# An antibody Fv against a Strongyloidea glutaredoxin domain-containing protein

The starting design is an antibody Fv whose heavy and light chains both rest on a glutaredoxin domain-containing protein from Strongyloidea. Nothing here is measured: all structures and binding effects are computed predictions.

Target sequence: MVISKETPRNEINARIISDIHTHKVVMYSKTYCPYSKKLKKILALYSIKDLKIVELDKEKEMETMQTVLKSITGRSTVPQLFIAGVFVGGHDETRAIEDRGDLRKLLKKAQAL

Starting design: VH: QVQLVQSGAEVKKPGSSVKVSCKASGGSISFSRISWVRQAPGQGLEWMGWIEPFLGRTNYAQKFQGRVIITADESSNTAYMELNSLKSEDTAVYYCAKPGEIYENGRIEIDLLGLDIWGQGTMVTVSS VL: DIVLTQTPLSLPVSLGDQASISCRSSQSLDPDVAQLFLHWYLQKPGQSPKLLIYKASNRASGVPDRFSGSGSGTDFTLKISRVEAEDLGVYFCSQLQGYTRLTFGAGTKLELK

A model of the two together, with the target as the first chain:
Amino acid sequence: MVISKETPRNEINARIISDIHTHKVVMYSKTYCPYSKKLKKILALYSIKDLKIVELDKEKEMETMQTVLKSITGRSTVPQLFIAGVFVGGHDETRAIEDRGDLRKLLKKAQAL
Amino acid sequence: QVQLVQSGAEVKKPGSSVKVSCKASGGSISFSRISWVRQAPGQGLEWMGWIEPFLGRTNYAQKFQGRVIITADESSNTAYMELNSLKSEDTAVYYCAKPGEIYENGRIEIDLLGLDIWGQGTMVTVSS
Amino acid sequence: DIVLTQTPLSLPVSLGDQASISCRSSQSLDPDVAQLFLHWYLQKPGQSPKLLIYKASNRASGVPDRFSGSGSGTDFTLKISRVEAEDLGVYFCSQLQGYTRLTFGAGTKLELK
């Protein structure tokens, strides 16, 4: 089977879109990023069902995955959090939601609790 | 599939406000981005703003910032657009619209597909 | 905000003609992803707009193969290989900037001579 360069990018795009829509909570992260670590601590306040964390720095296709994420969210940075297929933001946006007392409600709406 | 049905035509005086509703059927608006687009008679399409009901997050076109309020009621599956301080140049057809979903050999395309599903439009006439 | 300039604004044709419509953005988005945010709509008289082409070159469901889109960077083109009566109406391009702000071109009216 011959695989073209275009096929790998389309497959990575399909993987990311599928993950975002089939898992209740998806977080794109890097293991060494301080803000990714802080976001994980916020999420750890909850027993989240169906949480997928993708460590981009462990992926062979990291740069392509970041390019695809930028096309979806407008950002190439981490962390990036999705709940029920909706882009929530990074650490600061999620912290603001948690500080308002709204994160539990969103996770329940997503059937992630 | 998903359909968007808007409230009926309205005639308004300058300085008043209008609130147009957009009710979805065949699917929930909760996880969608609902956009509002208007079209003055004989003119082009003009984006006004959007809401993401799940987050309660909005974004407004600069031209309408301060005059437009977009809201959603998830329990009634309805989005609303309120435009204040109406002027004669606000006479237009107002549309709500949202992205659809496309399944193509196991692929799901989101938000980047453009506005696939449109309401029928609501004529708002502002005259003295 | 970006400005989308469509040319021509009016395009008189005979049935069976080839037609070509241009959409040019005032700013270059990231050239790797610019086309992912560019869409085309057809609005027939008395109707709501309908999505015709998404992501610069992909036909929406039910759109005949006589329609094709192309382009990248700041310059995008919609072509109709053989105009039919059902193709008459106003064509709009749109572009999403920064995943948040949407802009439409002024429209191109495709009409019979």

Numbering is sequential along each chain, and binder residues are labelled heavy or light. Heavy F31, F54 and L55 gather around target V86, on a hydrophobic patch that includes I83, A84, V88 and L106. Heavy R57 hydrogen-bonds to the backbone of target F87 and V88, and heavy E74 forms a salt bridge with target K109. Heavy I108 and I110 lie against the target helix bearing I17 and H21. Light L36, F37 and Y99 cover target S71 to T73, while light D30 pairs with target K70.

Each candidate derives from the parent, the best design so far, and its replacements carry forward only if it becomes the new parent.

## Heavy CDR-H1, CDR-H2 and the target strands

When heavy F to L at position 31, E to W at 52, R to E at 57 and I to V at 108 are applied, predicted binding weakens greatly. The candidate has no reliable pose, so its contacts are unknown. Smaller side chains beside target V86 and I17, or the charge reversal at heavy 57, could contribute.

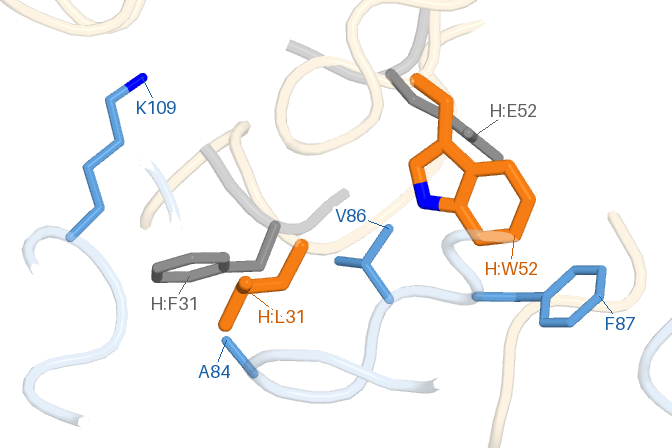
Heavy F to L at 31 and E to W at 52 are overlaid on the parent's pose near target A84, V86, F87 and K109, with old side chains gray, new ones orange and target residues blue. Throughout, dashed lines are the polar contacts of just the one model drawn; only those that persist from model to model count as bonds in the text.

Under heavy L to V at position 55 and light Y to K at 99, the modelled interface becomes much weaker. The shorter valine keeps target V88 but loses V86, suggesting that reach matters here. The lysine still lies against target I72 and T73. The Fv shifts, trading the salt bridge from light D30 to target K70 for one from light D32 to target R9.

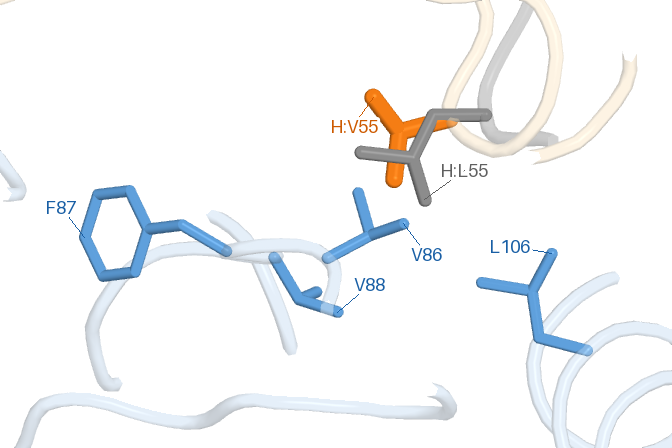
Heavy L to V at 55 is shown with target V86, F87, V88 and L106.

For heavy F to M at position 54 with light Y to F at 99, predicted affinity is down. Methionine retains target I83, V86 and L106 but loses K109, whose long aliphatic stem may suit a ring better. Light F99 spreads across target K70 to G74, yet this wider contact brings no net gain.

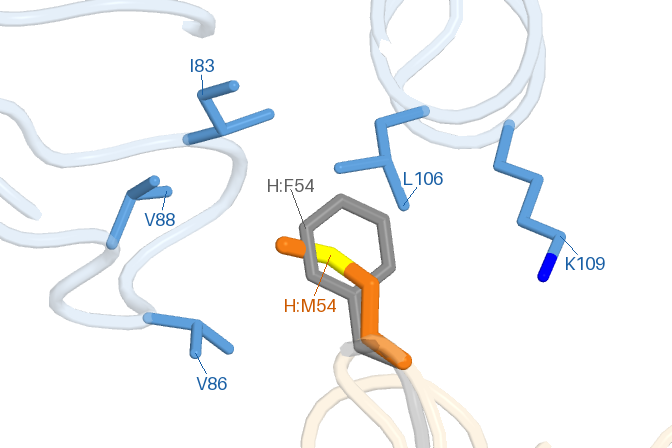
Heavy F to M at 54 is shown with target I83, V86, L106 and K109.

## The interface rim and the aromatic contacts

If heavy R to F at position 107 and L to F at 113 are introduced with light Q to F at 35 and L to P at 96, binding is predicted to improve. This candidate becomes the parent. Heavy 107 grazes target A14 before and after, light F35 now brushes target R9, and the other replacements make no stable contact. These contacts do not explain the gain.

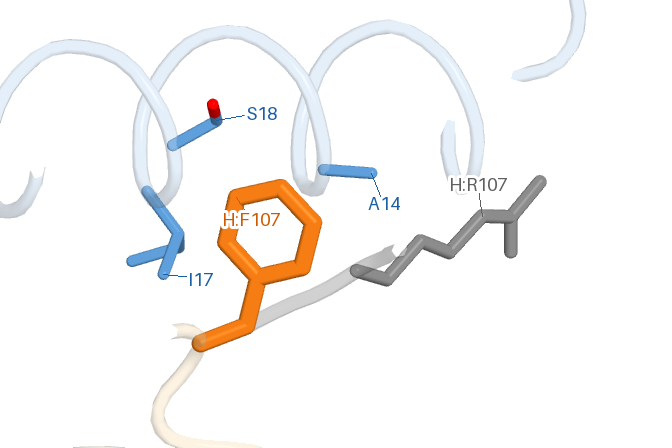
Heavy R to F at 107 is shown near target A14, I17 and S18, with the old binder overlaid on the new pose.

When heavy F to W at position 54 and light F to L at 35 are applied, modelled binding falls sharply, and no dependable pose emerges. In the parent, light F35 only skims the target, whereas heavy F54 sits among target I83, V86, L106 and K109. A poor fit of the larger indole is therefore a plausible cause.

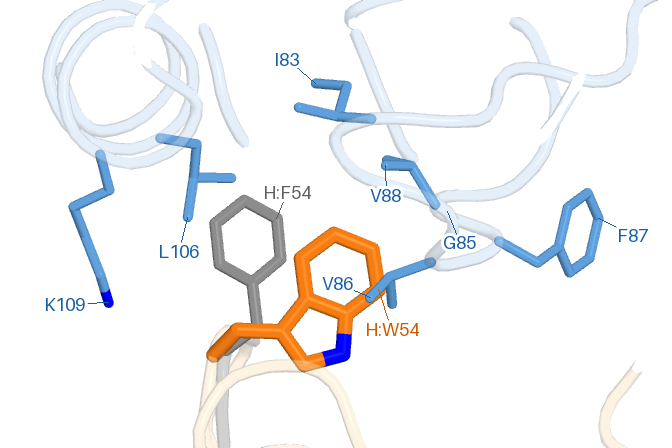
Heavy F to W at 54 is overlaid on the parent's pose near target I83, V86, L106 and K109.

Under heavy F to V at position 107, with light F to Y at 35 and F to E at 37, the predicted interface becomes weaker. The valine and tyrosine remain marginal contacts. Glutamate only grazes target S71, where phenylalanine packed, and light L36 also leaves S71 as the Fv moves. A carboxylate probably covers this surface less well than a ring.

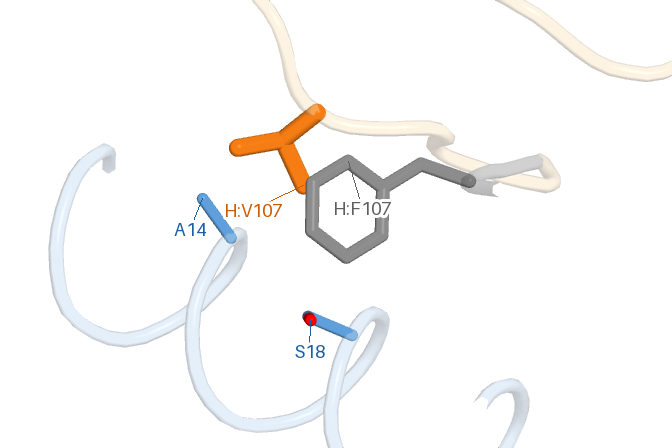
Heavy F to V at 107 is shown near target A14 and S18, with the old binder overlaid on the new pose.

For heavy F to W at position 31, with light P to Q at 31, D to W at 32 and Y to Q at 99, computed affinity drops steeply. The Fv cannot be placed reliably. In this parent, heavy F31 meets target A84 and V86, and light Y99 meets target K70 and G74. Disturbing either is a possible cause, although the other replacements could reshape light CDR-L1.

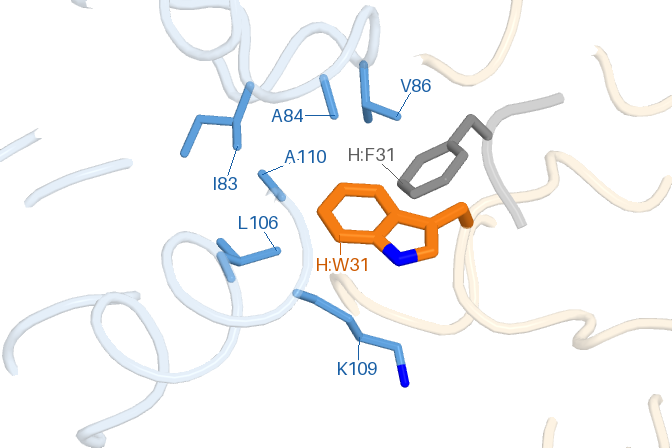
Heavy F to W at 31 is shown with target A84, V86, K109 and A110.

If heavy F to L at position 31 is introduced with light K to T at 55 and Y to F at 99, binding is expected to weaken greatly. In a shifted pose, leucine keeps target V86 but loses A84, and light 99 exchanges target K70 and G74 for T73. Light 55 has no stable contact either way, so reduced packing may be responsible.

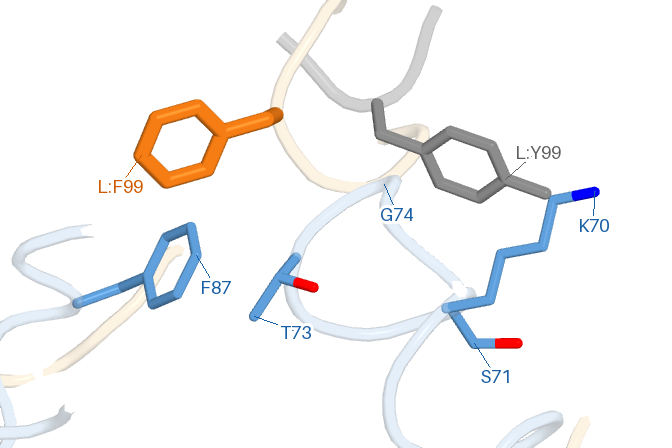
Light Y to F at 99 is shown with target K70, T73, G74 and F87.

## Heavy CDR-H3, light CDR-L1 and the target helices

When heavy L to F at position 112 and light R to S at 101 are applied, predicted binding strengthens, and the candidate becomes the parent. Leucine only brushed target I72, while phenylalanine packs against both I20 and I72, plausibly filling hydrophobic space between their helices. Light 101 stays out of steady contact. The Fv resettles, bringing light D32 onto target R9 and light L36 onto target N10 and N13, at the cost of some heavy-chain contacts with target V86 and V88.

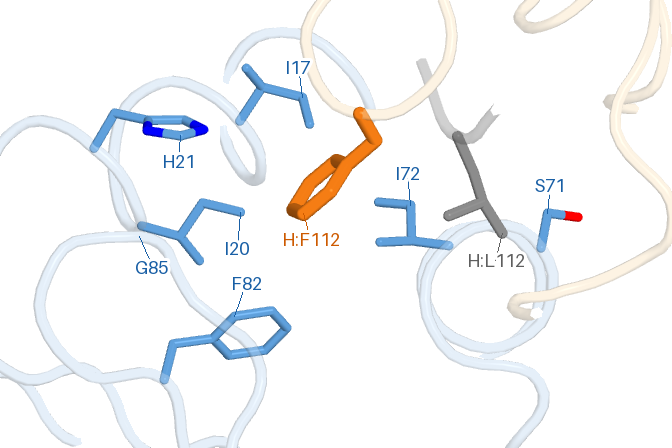
Heavy L to F at 112 is shown with target I17, I20, H21 and I72.

Under heavy L to V at position 55 and light L to Y at 36, the computed interface becomes far weaker. Valine touches target V88 instead of V86 and L106, and tyrosine gives up target N10 and N13. The pose changes, and both heavy F112 and light F37 lose target I72, so the cost may extend beyond the replaced sites.

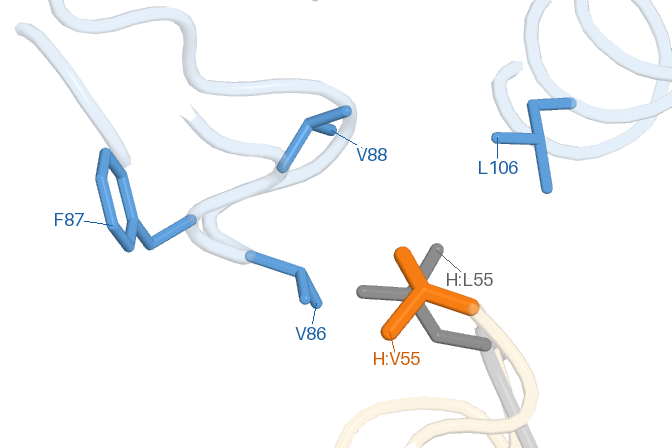
Heavy L to V at 55 appears beside target V86, V88 and L106.

For heavy F to S at position 31, R to G at 57, I to V at 108 and F to L at 112, predicted affinity is far lower, with no trustworthy pose. Every replacement shrinks a contacting residue. Packing against target A84, I17, I20 and I72 may suffer, and glycine cannot supply arginine's side-chain hydrogen bonding near the target F87 backbone.

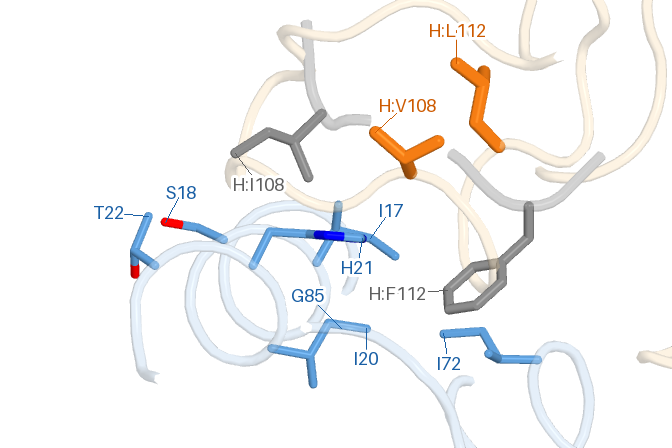
Heavy F to L at 112 and I to V at 108 are overlaid on the parent's pose near target I17, S18, I20 and I72.

If light D to L at position 30, V to N at 33, F to L at 35 and L to F at 36 are introduced, modelled binding weakens severely. The loop previously covered target R9, N10, N13 and T67. In the altered pose, the replaced residues keep only a glancing contact from light N33 to target R9, a disengagement that probably explains the loss.

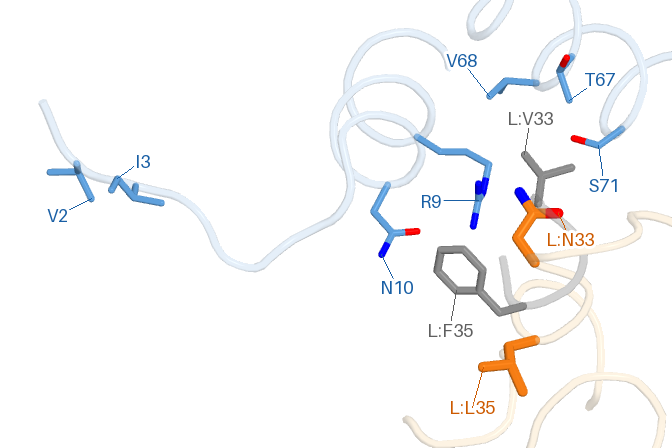
Light V to N at 33 and F to L at 35 are shown with target R9, N10 and T67.

## The surface around target V86 and F87

When heavy F to L at position 54, heavy L to R at 55 and light S to R at 57 are applied, predicted binding weakens greatly. No pose is well defined. Light S57 had no stable contact, but both heavy residues rested on target V86 and L106, where losing a ring and adding a charge are likely to be unfavorable.

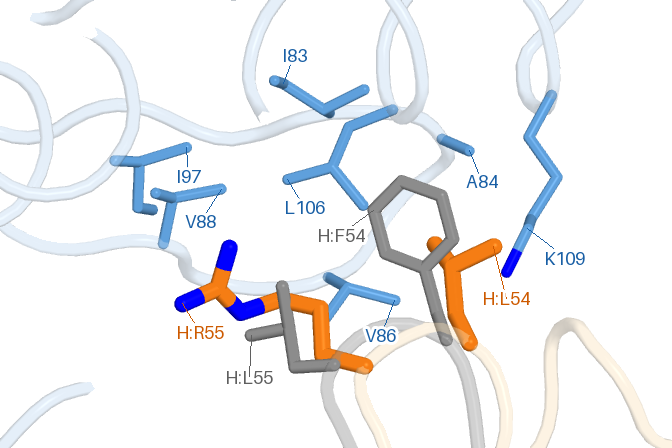
Heavy F to L at 54 and L to R at 55 are overlaid on the parent's pose near target I83, V86, V88 and L106.

Under heavy S to I at position 30, with light Y to I at 99 and T to K at 100, the modelled interface becomes stronger, and the replacements are kept. Light I99 holds target F87 but releases I72 and T73, while heavy I30 and light K100 make no steady contact. Elsewhere, heavy F113 gains target I72, heavy F112 gains target H21 and heavy F31 regains target V86, although light K55 loses its hydrogen bond to target N13. The smaller residue at light 99 may give heavy CDR-H3 room to settle.

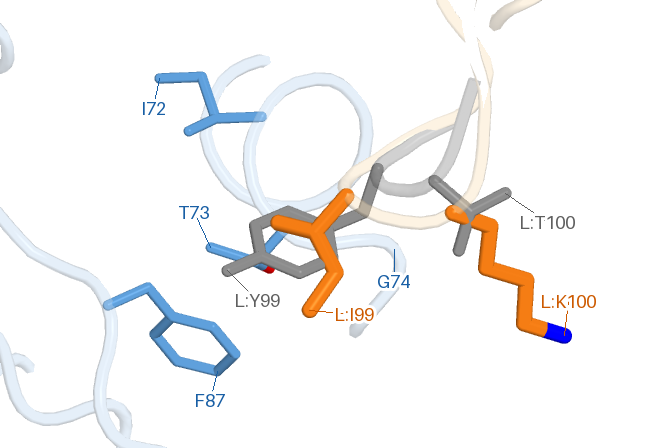
Light Y to I at 99 and T to K at 100 are shown with target I72, T73, G74 and F87.

## The whole interface

This last candidate is the best overall, with predicted binding far better than the start. It carries heavy I30, F107, F112 and F113, and light F35, P96, I99, K100 and S101.

Final design: VH: QVQLVQSGAEVKKPGSSVKVSCKASGGSIIFSRISWVRQAPGQGLEWMGWIEPFLGRTNYAQKFQGRVIITADESSNTAYMELNSLKSEDTAVYYCAKPGEIYENGFIEIDFFGLDIWGQGTMVTVSS VL: DIVLTQTPLSLPVSLGDQASISCRSSQSLDPDVAFLFLHWYLQKPGQSPKLLIYKASNRASGVPDRFSGSGSGTDFTLKISRVEAEDLGVYFCSQPQGIKSLTFGAGTKLELK

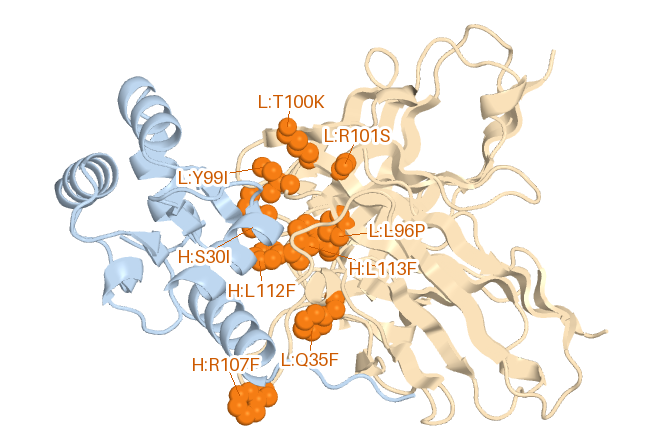
The final complex shows the target in pale blue and the binder in pale orange, with side chains that differ from the start as orange spheres.

Because replacements always come in groups, individual preferences are inferred. The predictions favor phenylalanine at heavy 31 and 54 and leucine at heavy 55 around target V86, flanked by heavy R57 at the target F87 backbone and heavy E74 opposite target K109. They also favor aromatic rings at heavy 112, heavy 113 and light 37 around target I72, and a compact hydrophobe at light 99 against target F87. In light CDR-L1, the favored arrangement sets acidic D32 against target R9, with nonpolar V33, F35 and L36 covering the nearby helices.

The predictions disfavor combinations that shrink or enlarge heavy F31 or F54, shorten heavy L55, put charge at heavy 55 or light 37, remove heavy R57, or place an aromatic ring at light 36.